Side-chain swaps in a minibinder against the phosphatase PhoE

The target is the broad specificity phosphatase PhoE from Actinomycetes, possibly just one domain of it: MTAQVTLVTPATSWEAPSAVLGADGPLDEAGRKAAGEAGAPRADRTWCGPEVRCRETAEALGVPGTAVAELAGWDLGEWRGRTRADLAAECPGDLEAWLTDPDAAPHGGESLTGLLARTGRWLDTVPAGHTVAVTDQALVRAAVVSALSLPARSFWLLDAAPLSATVLTARDGQWHLRCGSPSGDGS

The starting design is a helical minibinder of 63 residues: SIFHFFKDDEPFEEDLERFLDFFRREARHNDDLMRDAIRYFLRAIVKNGRPEAVDRLFDVLSQ

Predicted structure:
Amino acid sequence: MTAQVTLVTPATSWEAPSAVLGADGPLDEAGRKAAGEAGAPRADRTWCGPEVRCRETAEALGVPGTAVAELAGWDLGEWRGRTRADLAAECPGDLEAWLTDPDAAPHGGESLTGLLARTGRWLDTVPAGHTVAVTDQALVRAAVVSALSLPARSFWLLDAAPLSATVLTARDGQWHLRCGSPSGDGS
Amino acid sequence: SIFHFFKDDEPFEEDLERFLDFFRREARHNDDLMRDAIRYFLRAIVKNGRPEAVDRLFDVLSQ
Repeated sequence: MTAQVTLVTPATSWEAPSAVLGADGPLDEAGRKAAGEAGAPRADRTWCGPEVRCRETAEALGVPGTAVAELAGWDLGEWRGRTRADLAAECPGDLEAWLTDPDAAPHGGESLTGLLARTGRWLDTVPAGHTVAVTDQALVRAAVVSALSLPARSFWLLDAAPLSATVLTARDGQWHLRCGSPSGDGS
Repeated sequence: SIFHFFKDDEPFEEDLERFLDFFRREARHNDDLMRDAIRYFLRAIVKNGRPEAVDRLFDVLSQ
């Protein structure tokens, strides 16, 4: 099977990544404009995570897609709506466990291992051809870790800016990460 | 604890920057050291009444 997946992170939103865990909401004006200007590559199919920010990003990119439950961001359970500062103050041991033990789920949601497994199962379902999927940063990071069979801790070392594109290619049952940007982006 | 970054006689912000530099360059590259450094850091910022400094750690983790 020959497959290519282009994973795109959402544009900025009014509840943009902040100290509040699990925040979701509509794109802000800058995010909507940036997505409209970016566009997306041609693809055989377009999917997105179920979050408002993902759906609106796909629409703004010109690739309104099918919402897919498996492309949801990290299920942070009871921590949704709380800040990292509150967690550090109230339950620092739980926060430490979350950051250092991939099997920990102190929030009652998905452990890192669980997120990696869900993402790996989704990758196994990707059909031949080119898929564009608009999904949360956590899902993109998990996809790289899962695709390359990296240690779980590698998840924390990955970064994907808003509207960044991550390209994975599958050949002979094995995923590869396509590295490299055009040189000369000196911004 | 082998860590001595947050001291009573120094400004918190200076101690914070030294810890984050250490974490960026050394701690996050070794699983056991990273775990111990995170535990130390979380305890230190709570002791100093500065739990919001945790966001600086998350920034460094992804750099």

The structures described here, and the effect of each swap, come from computation rather than measurement.

The binder meets the target mainly with its second and third helices. From helix 2, R35, I38, R39 and L42 lie along the target's helical stretch from P92 to T100, while D31 pairs with target R153. From helix 3, P51, V54, D55 and F58 settle around target R84 and nearby residues. Each design below makes one swap in the best design so far and is compared with it.

Design 1. The swap is F58->E, in helix 3, where the phenylalanine packs against target R84, W98 and L99. Here is the takeaway: predicted binding deteriorates sharply. No reliable bound arrangement emerges, so the glutamate's contacts cannot be described. A charged group is probably a poor substitute for a ring beside tryptophan and leucine, even with an arginine nearby. F58 stays.

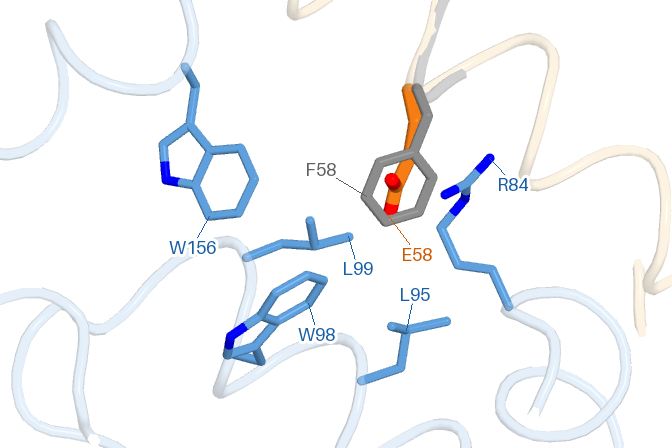
F58->E among target R84, L95, W98, L99 and W156, with the old side chain gray, the new one orange and target residues blue. Each close-up shows one of several predicted models, with close polar atoms joined by dashes; the discussion ignores those that don't recur across predictions.

Design 2. D55->L replaces a helix 3 aspartate that forms a salt bridge with target R84. Next to the best design so far, this variant is predicted to bind far worse. The leucine touches target A19 and R84 but cannot pair with a charge, and its packing apparently does not make up for the bridge. D55 is retained.

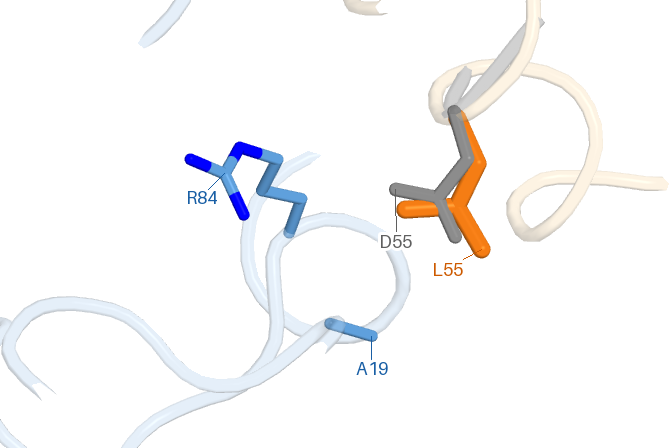
D55->L beside target A19 and R84.

Design 3. D55->W puts a large aromatic ring in place of the same partner of target R84. The swap produces looser predicted binding. The tryptophan lies against target P17, S18 and A19. Binder L61 gains contacts with target L99 and R141, while binder F58 loses L99. The added packing may soften the loss of the salt bridge without repaying it, and the swap is dropped.

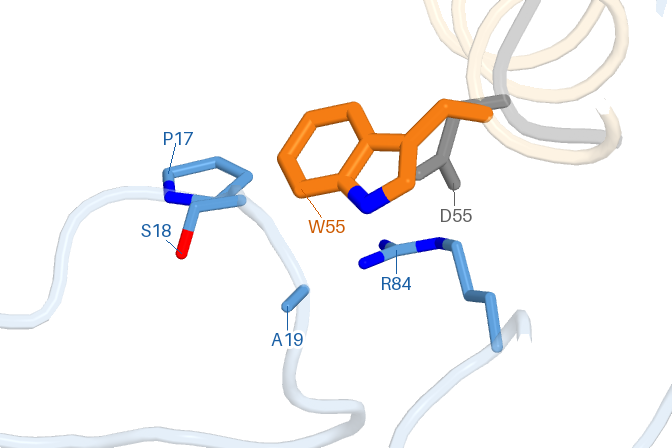
D55->W with target P17, S18, A19 and R84.

Design 4. L42->V shortens a helix 2 side chain that rests on target P92, L95 and E96. With this swap, the binder is expected to hold the target more firmly. The valine touches only P92, but other binder residues join in: M34 meets target L157, V46 meets P92, and R43 forms a salt bridge with E96. A smaller side chain may let the whole helix seat better. This becomes the best design so far.

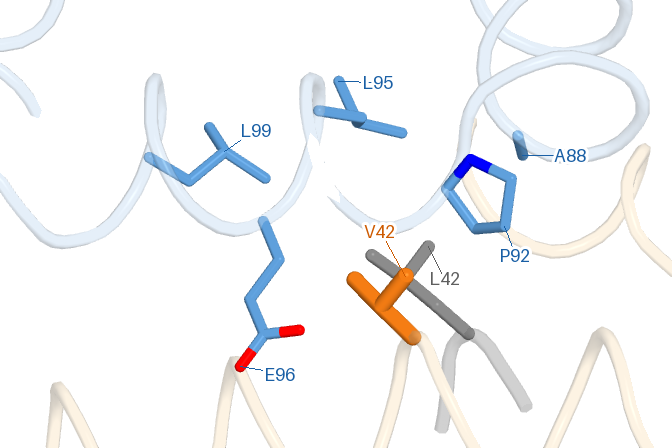
L42->V near target A88, P92, L95, E96 and L99.

Design 5. D55->K reverses the charge of the binder residue paired with target R84. Once it is introduced, the modelled interaction weakens greatly. The lysine finds no lasting partner, although binder F58 picks up target L95. Like leucine and tryptophan, lysine gives up the salt bridge, the likeliest common cause, and it may also repel the arginine. The aspartate remains.

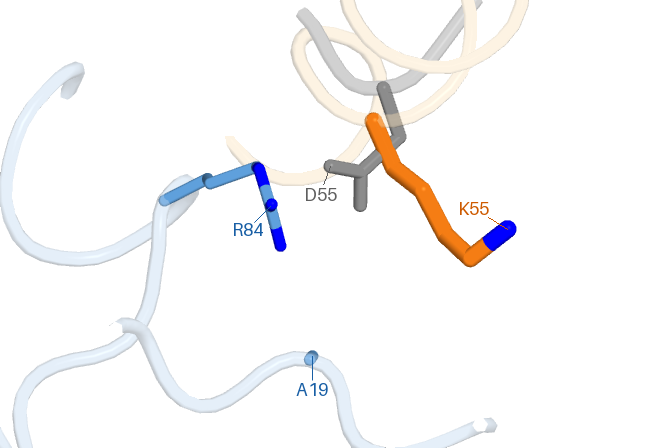
D55->K alongside target A19 and R84.

Design 6. V54->L enlarges a helix 3 residue that sits against target R84 and A88. It would seem that this leaves predicted affinity much lower. The leucine keeps R84 and reaches L95 instead of A88. Binder P51 gains target A85, but binder F58 comes away from target W98. The extra bulk plausibly disturbs the fit of the neighboring ring, so V54 is kept.

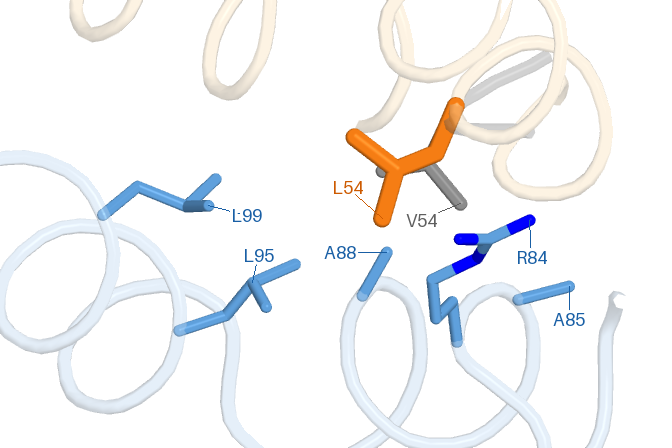
V54->L amid target R84, A85, A88, L95 and L99.

Design 7. L61->W changes a residue at the end of helix 3 that leans on target W156. The takeaway is that predicted binding holds about steady. The tryptophan touches both W156 and L99, and binder S62 reaches target L157, but binder M34 and V46 lose their contacts with target L157 and P92. Gains and losses may cancel, and L61 stays.

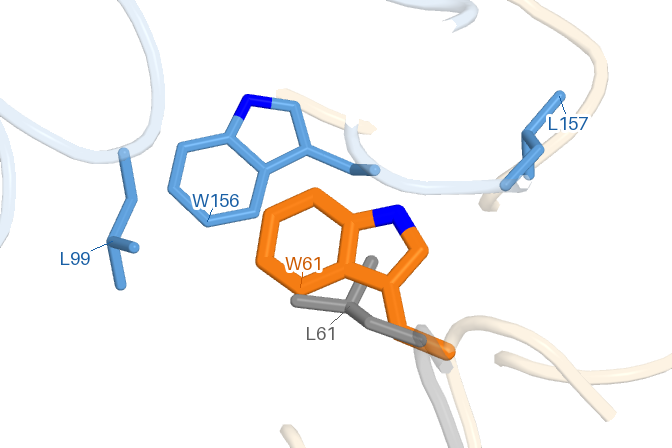
L61->W next to target L99, W156 and L157.

Design 8. Q63->Y alters the binder's last residue, which has no consistent contact with the target. Compared with the best design so far, the variant binds better in the prediction. The tyrosine nestles among target W74, W98, R141, F155 and W156, with a backbone hydrogen bond linking it to R84. Binder L61 and S62 gain backbone hydrogen bonds with target R141, and binder F58 meets L95. A ring in this aromatic pocket probably anchors a loose tail. Y63 is carried forward with V42.

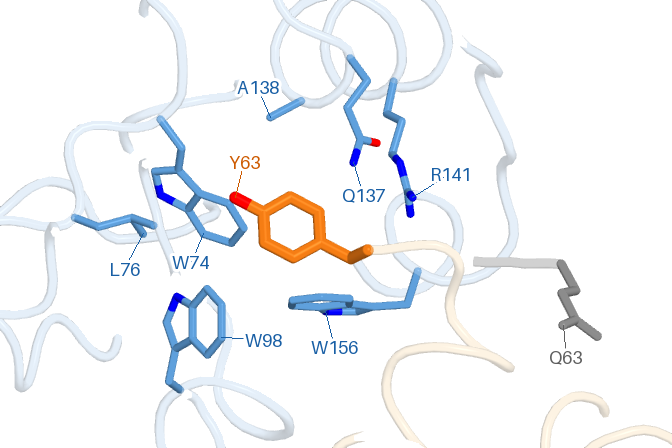
Q63->Y, with the old binder laid onto the new pose, among target W74, L76, W98, Q137, A138, R141 and W156.

Design 9. S62->M lengthens a tail residue that touches target D159 and shares a backbone hydrogen bond with R141. The swap yields roughly equivalent computed binding. Methionine keeps both contacts, while binder Y63 loses its packing against R141. A bond made through the backbone need not depend much on the side chain, which may explain the tolerance. The serine is left in place.

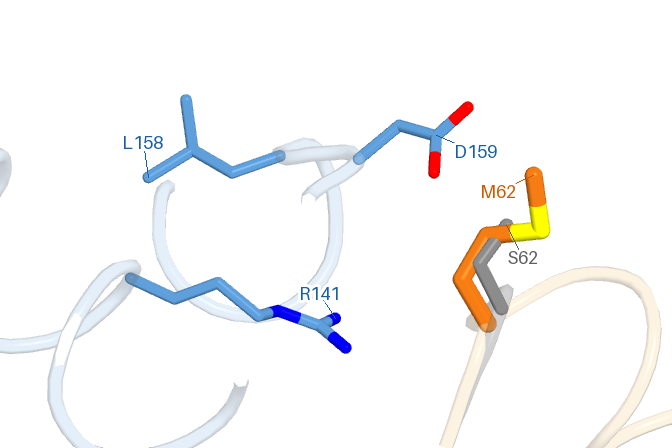
S62->M by target R141, L158 and D159.

Design 10. R39->A trims a helix 2 arginine that now packs against target E96 without its initial salt bridge. With alanine here, the modelled binder holds the target about as firmly. It still touches E96, though binder M34 loses target W156. The arginine's length and charge seem to add little at this stage. The swap is not adopted.

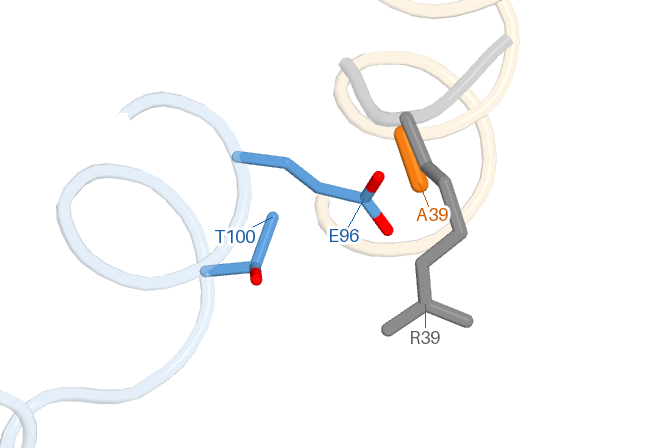
R39->A facing target E96 and T100.

Design 11. V42->H revisits the helix 2 position, where valine now contacts target P92 and E96. Once histidine is introduced, the predicted interaction weakens. It packs against target A88, P92 and L95 and forms hydrogen bonds to the backbone of A88 and P92, while binder Y63 loses target R141. More contacts need not mean a better fit: both leucine and histidine trail valine, suggesting that a compact side chain suits this spot. V42 stays.

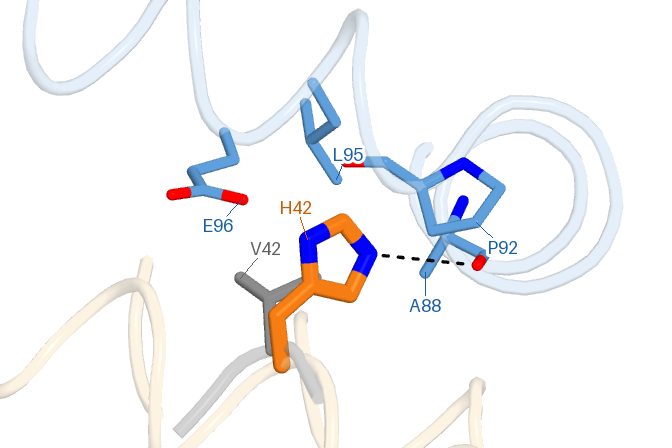
V42->H against target A88, P92, L95 and E96.

Design 12. E52->D shortens a helix 3 acid that only grazes target A85. This appears to leave predicted affinity about where it was. The aspartate is just as marginal a contact and carries the same charge, so the target probably sees little difference. E52 is retained.

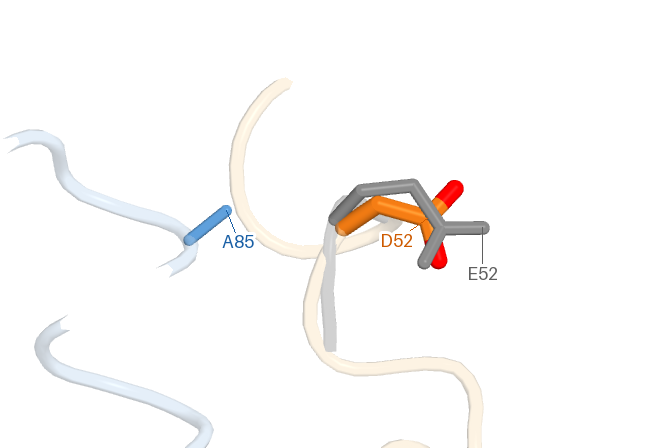
E52->D near target A85.

Design 13. M34->R replaces a helix 2 methionine lying against target R153 and W156. The takeaway this time is that predicted binding improves. The arginine keeps W156 and donates a hydrogen bond to the backbone of target L99. Its long stem can pack much as methionine does while its tip adds a polar anchor. That seems to outweigh two losses, binder R28's backbone hydrogen bond with target R153 and binder Y63's packing on R141. R34 joins V42 and Y63 in the best design so far.

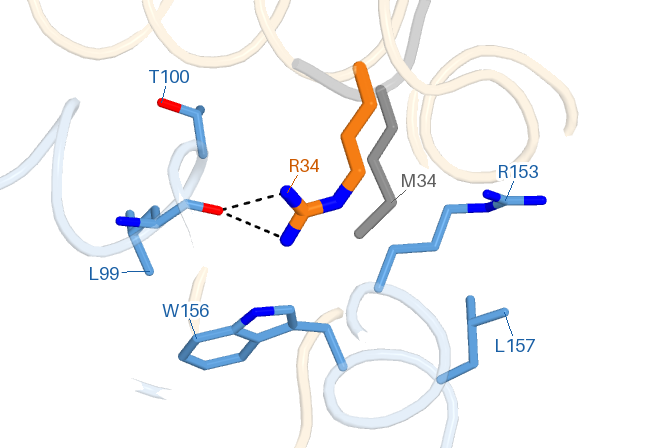
M34->R with target L99, T100, R153, W156 and L157.

Design 14. F58->M exchanges the helix 3 ring, now touching target R84, L95, W98 and L99, for a flexible nonpolar chain. Set beside the best design so far, the variant is predicted to bind about equally well. Methionine keeps all those contacts but L95, and binder Y63 trades target F155 for L76. Taken with the glutamate result, this suggests that the site needs nonpolar bulk, though not necessarily a ring. F58 remains.

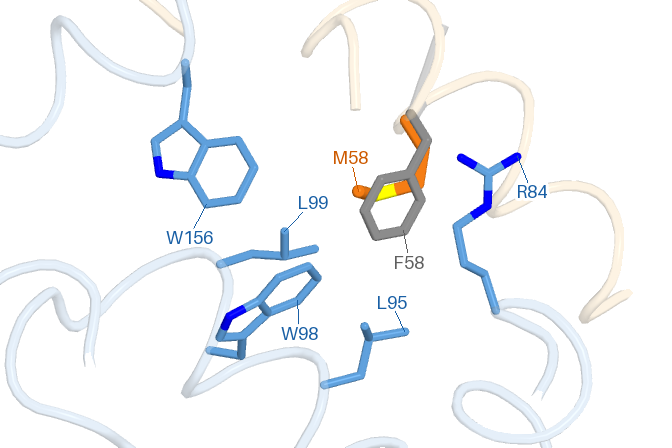
F58->M surrounded by target R84, L95, W98, L99 and W156.

Design 15. P51->Q changes a residue early in helix 3 that rests on target A88 and A89. The swap gives much the same modelled binding. Glutamine touches the same alanines, and binder V46 regains target P92. This shallow contact apparently accepts quite different side chains. The proline is kept.

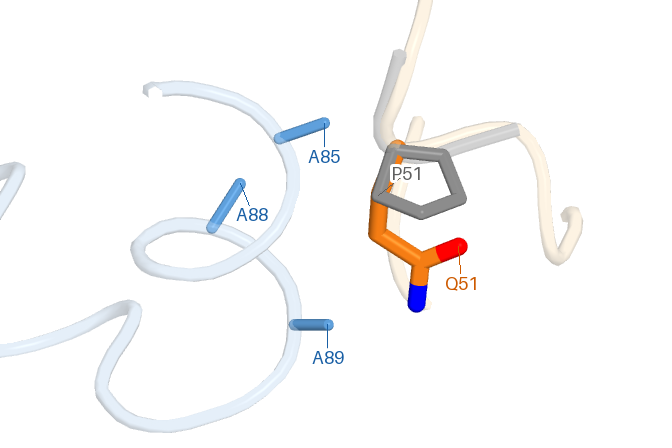
P51->Q beside target A85, A88 and A89.

Design 16. R35->D reverses the charge of a helix 2 residue that packs against target T100. With it, the binder is expected to hold the target about as firmly as before. The aspartate keeps T100 and forms a salt bridge with target R153. However, binder R34 now lies close to that same positive charge, and binder D55 loses its bridge to target R84. These changes may offset one another, and R35 stays.

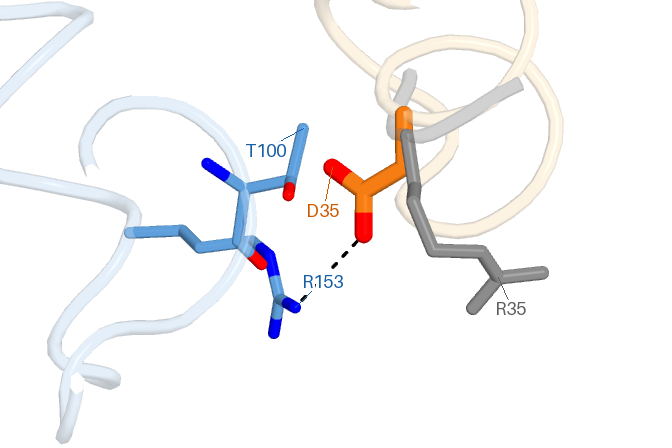
R35->D with target T100 and R153.

The best design overall is design 13, which combines L42->V, Q63->Y and M34->R and is predicted, with a confidently modelled interface, to bind far better than the start: SIFHFFKDDEPFEEDLERFLDFFRREARHNDDLRRDAIRYFVRAIVKNGRPEAVDRLFDVLSY

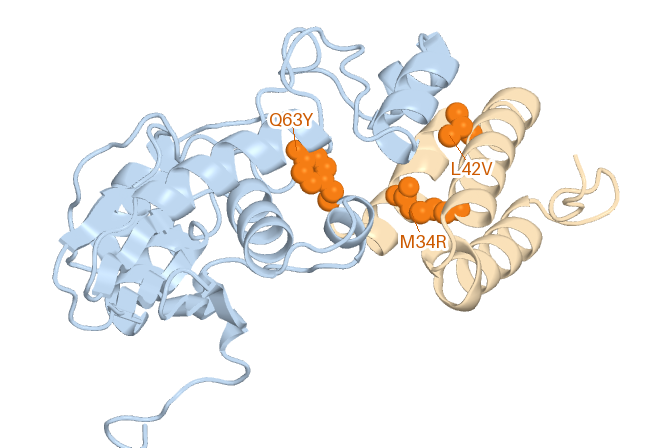
The whole final complex, with the target pale blue, the binder pale orange and the side chains that differ from the start as orange spheres.

The predictions favor a nonpolar core with well-placed polar anchors. Binder position 58 needs a sizable hydrophobic side chain, phenylalanine or methionine, against target W98 and L99, and tyrosine at 63 suits the pocket lined by target W74, W98, F155 and W156. Compact valines are preferred at binder positions 42 and 54, against target P92 and A88 respectively. Aspartate at 55 pairs with target R84, and arginine at 34 reaches the backbone of target L99. Binder I38 and D31 also sit in the interface, though neither is varied here.

Binder positions 35, 39, 51, 52, 61 and 62 each tolerate the one alternative tried, with no clear predicted gain. What the predictions disfavor is an acid at 58, a nonpolar or positive residue at 55, and extra bulk at 42 or 54, even when it brings new contacts.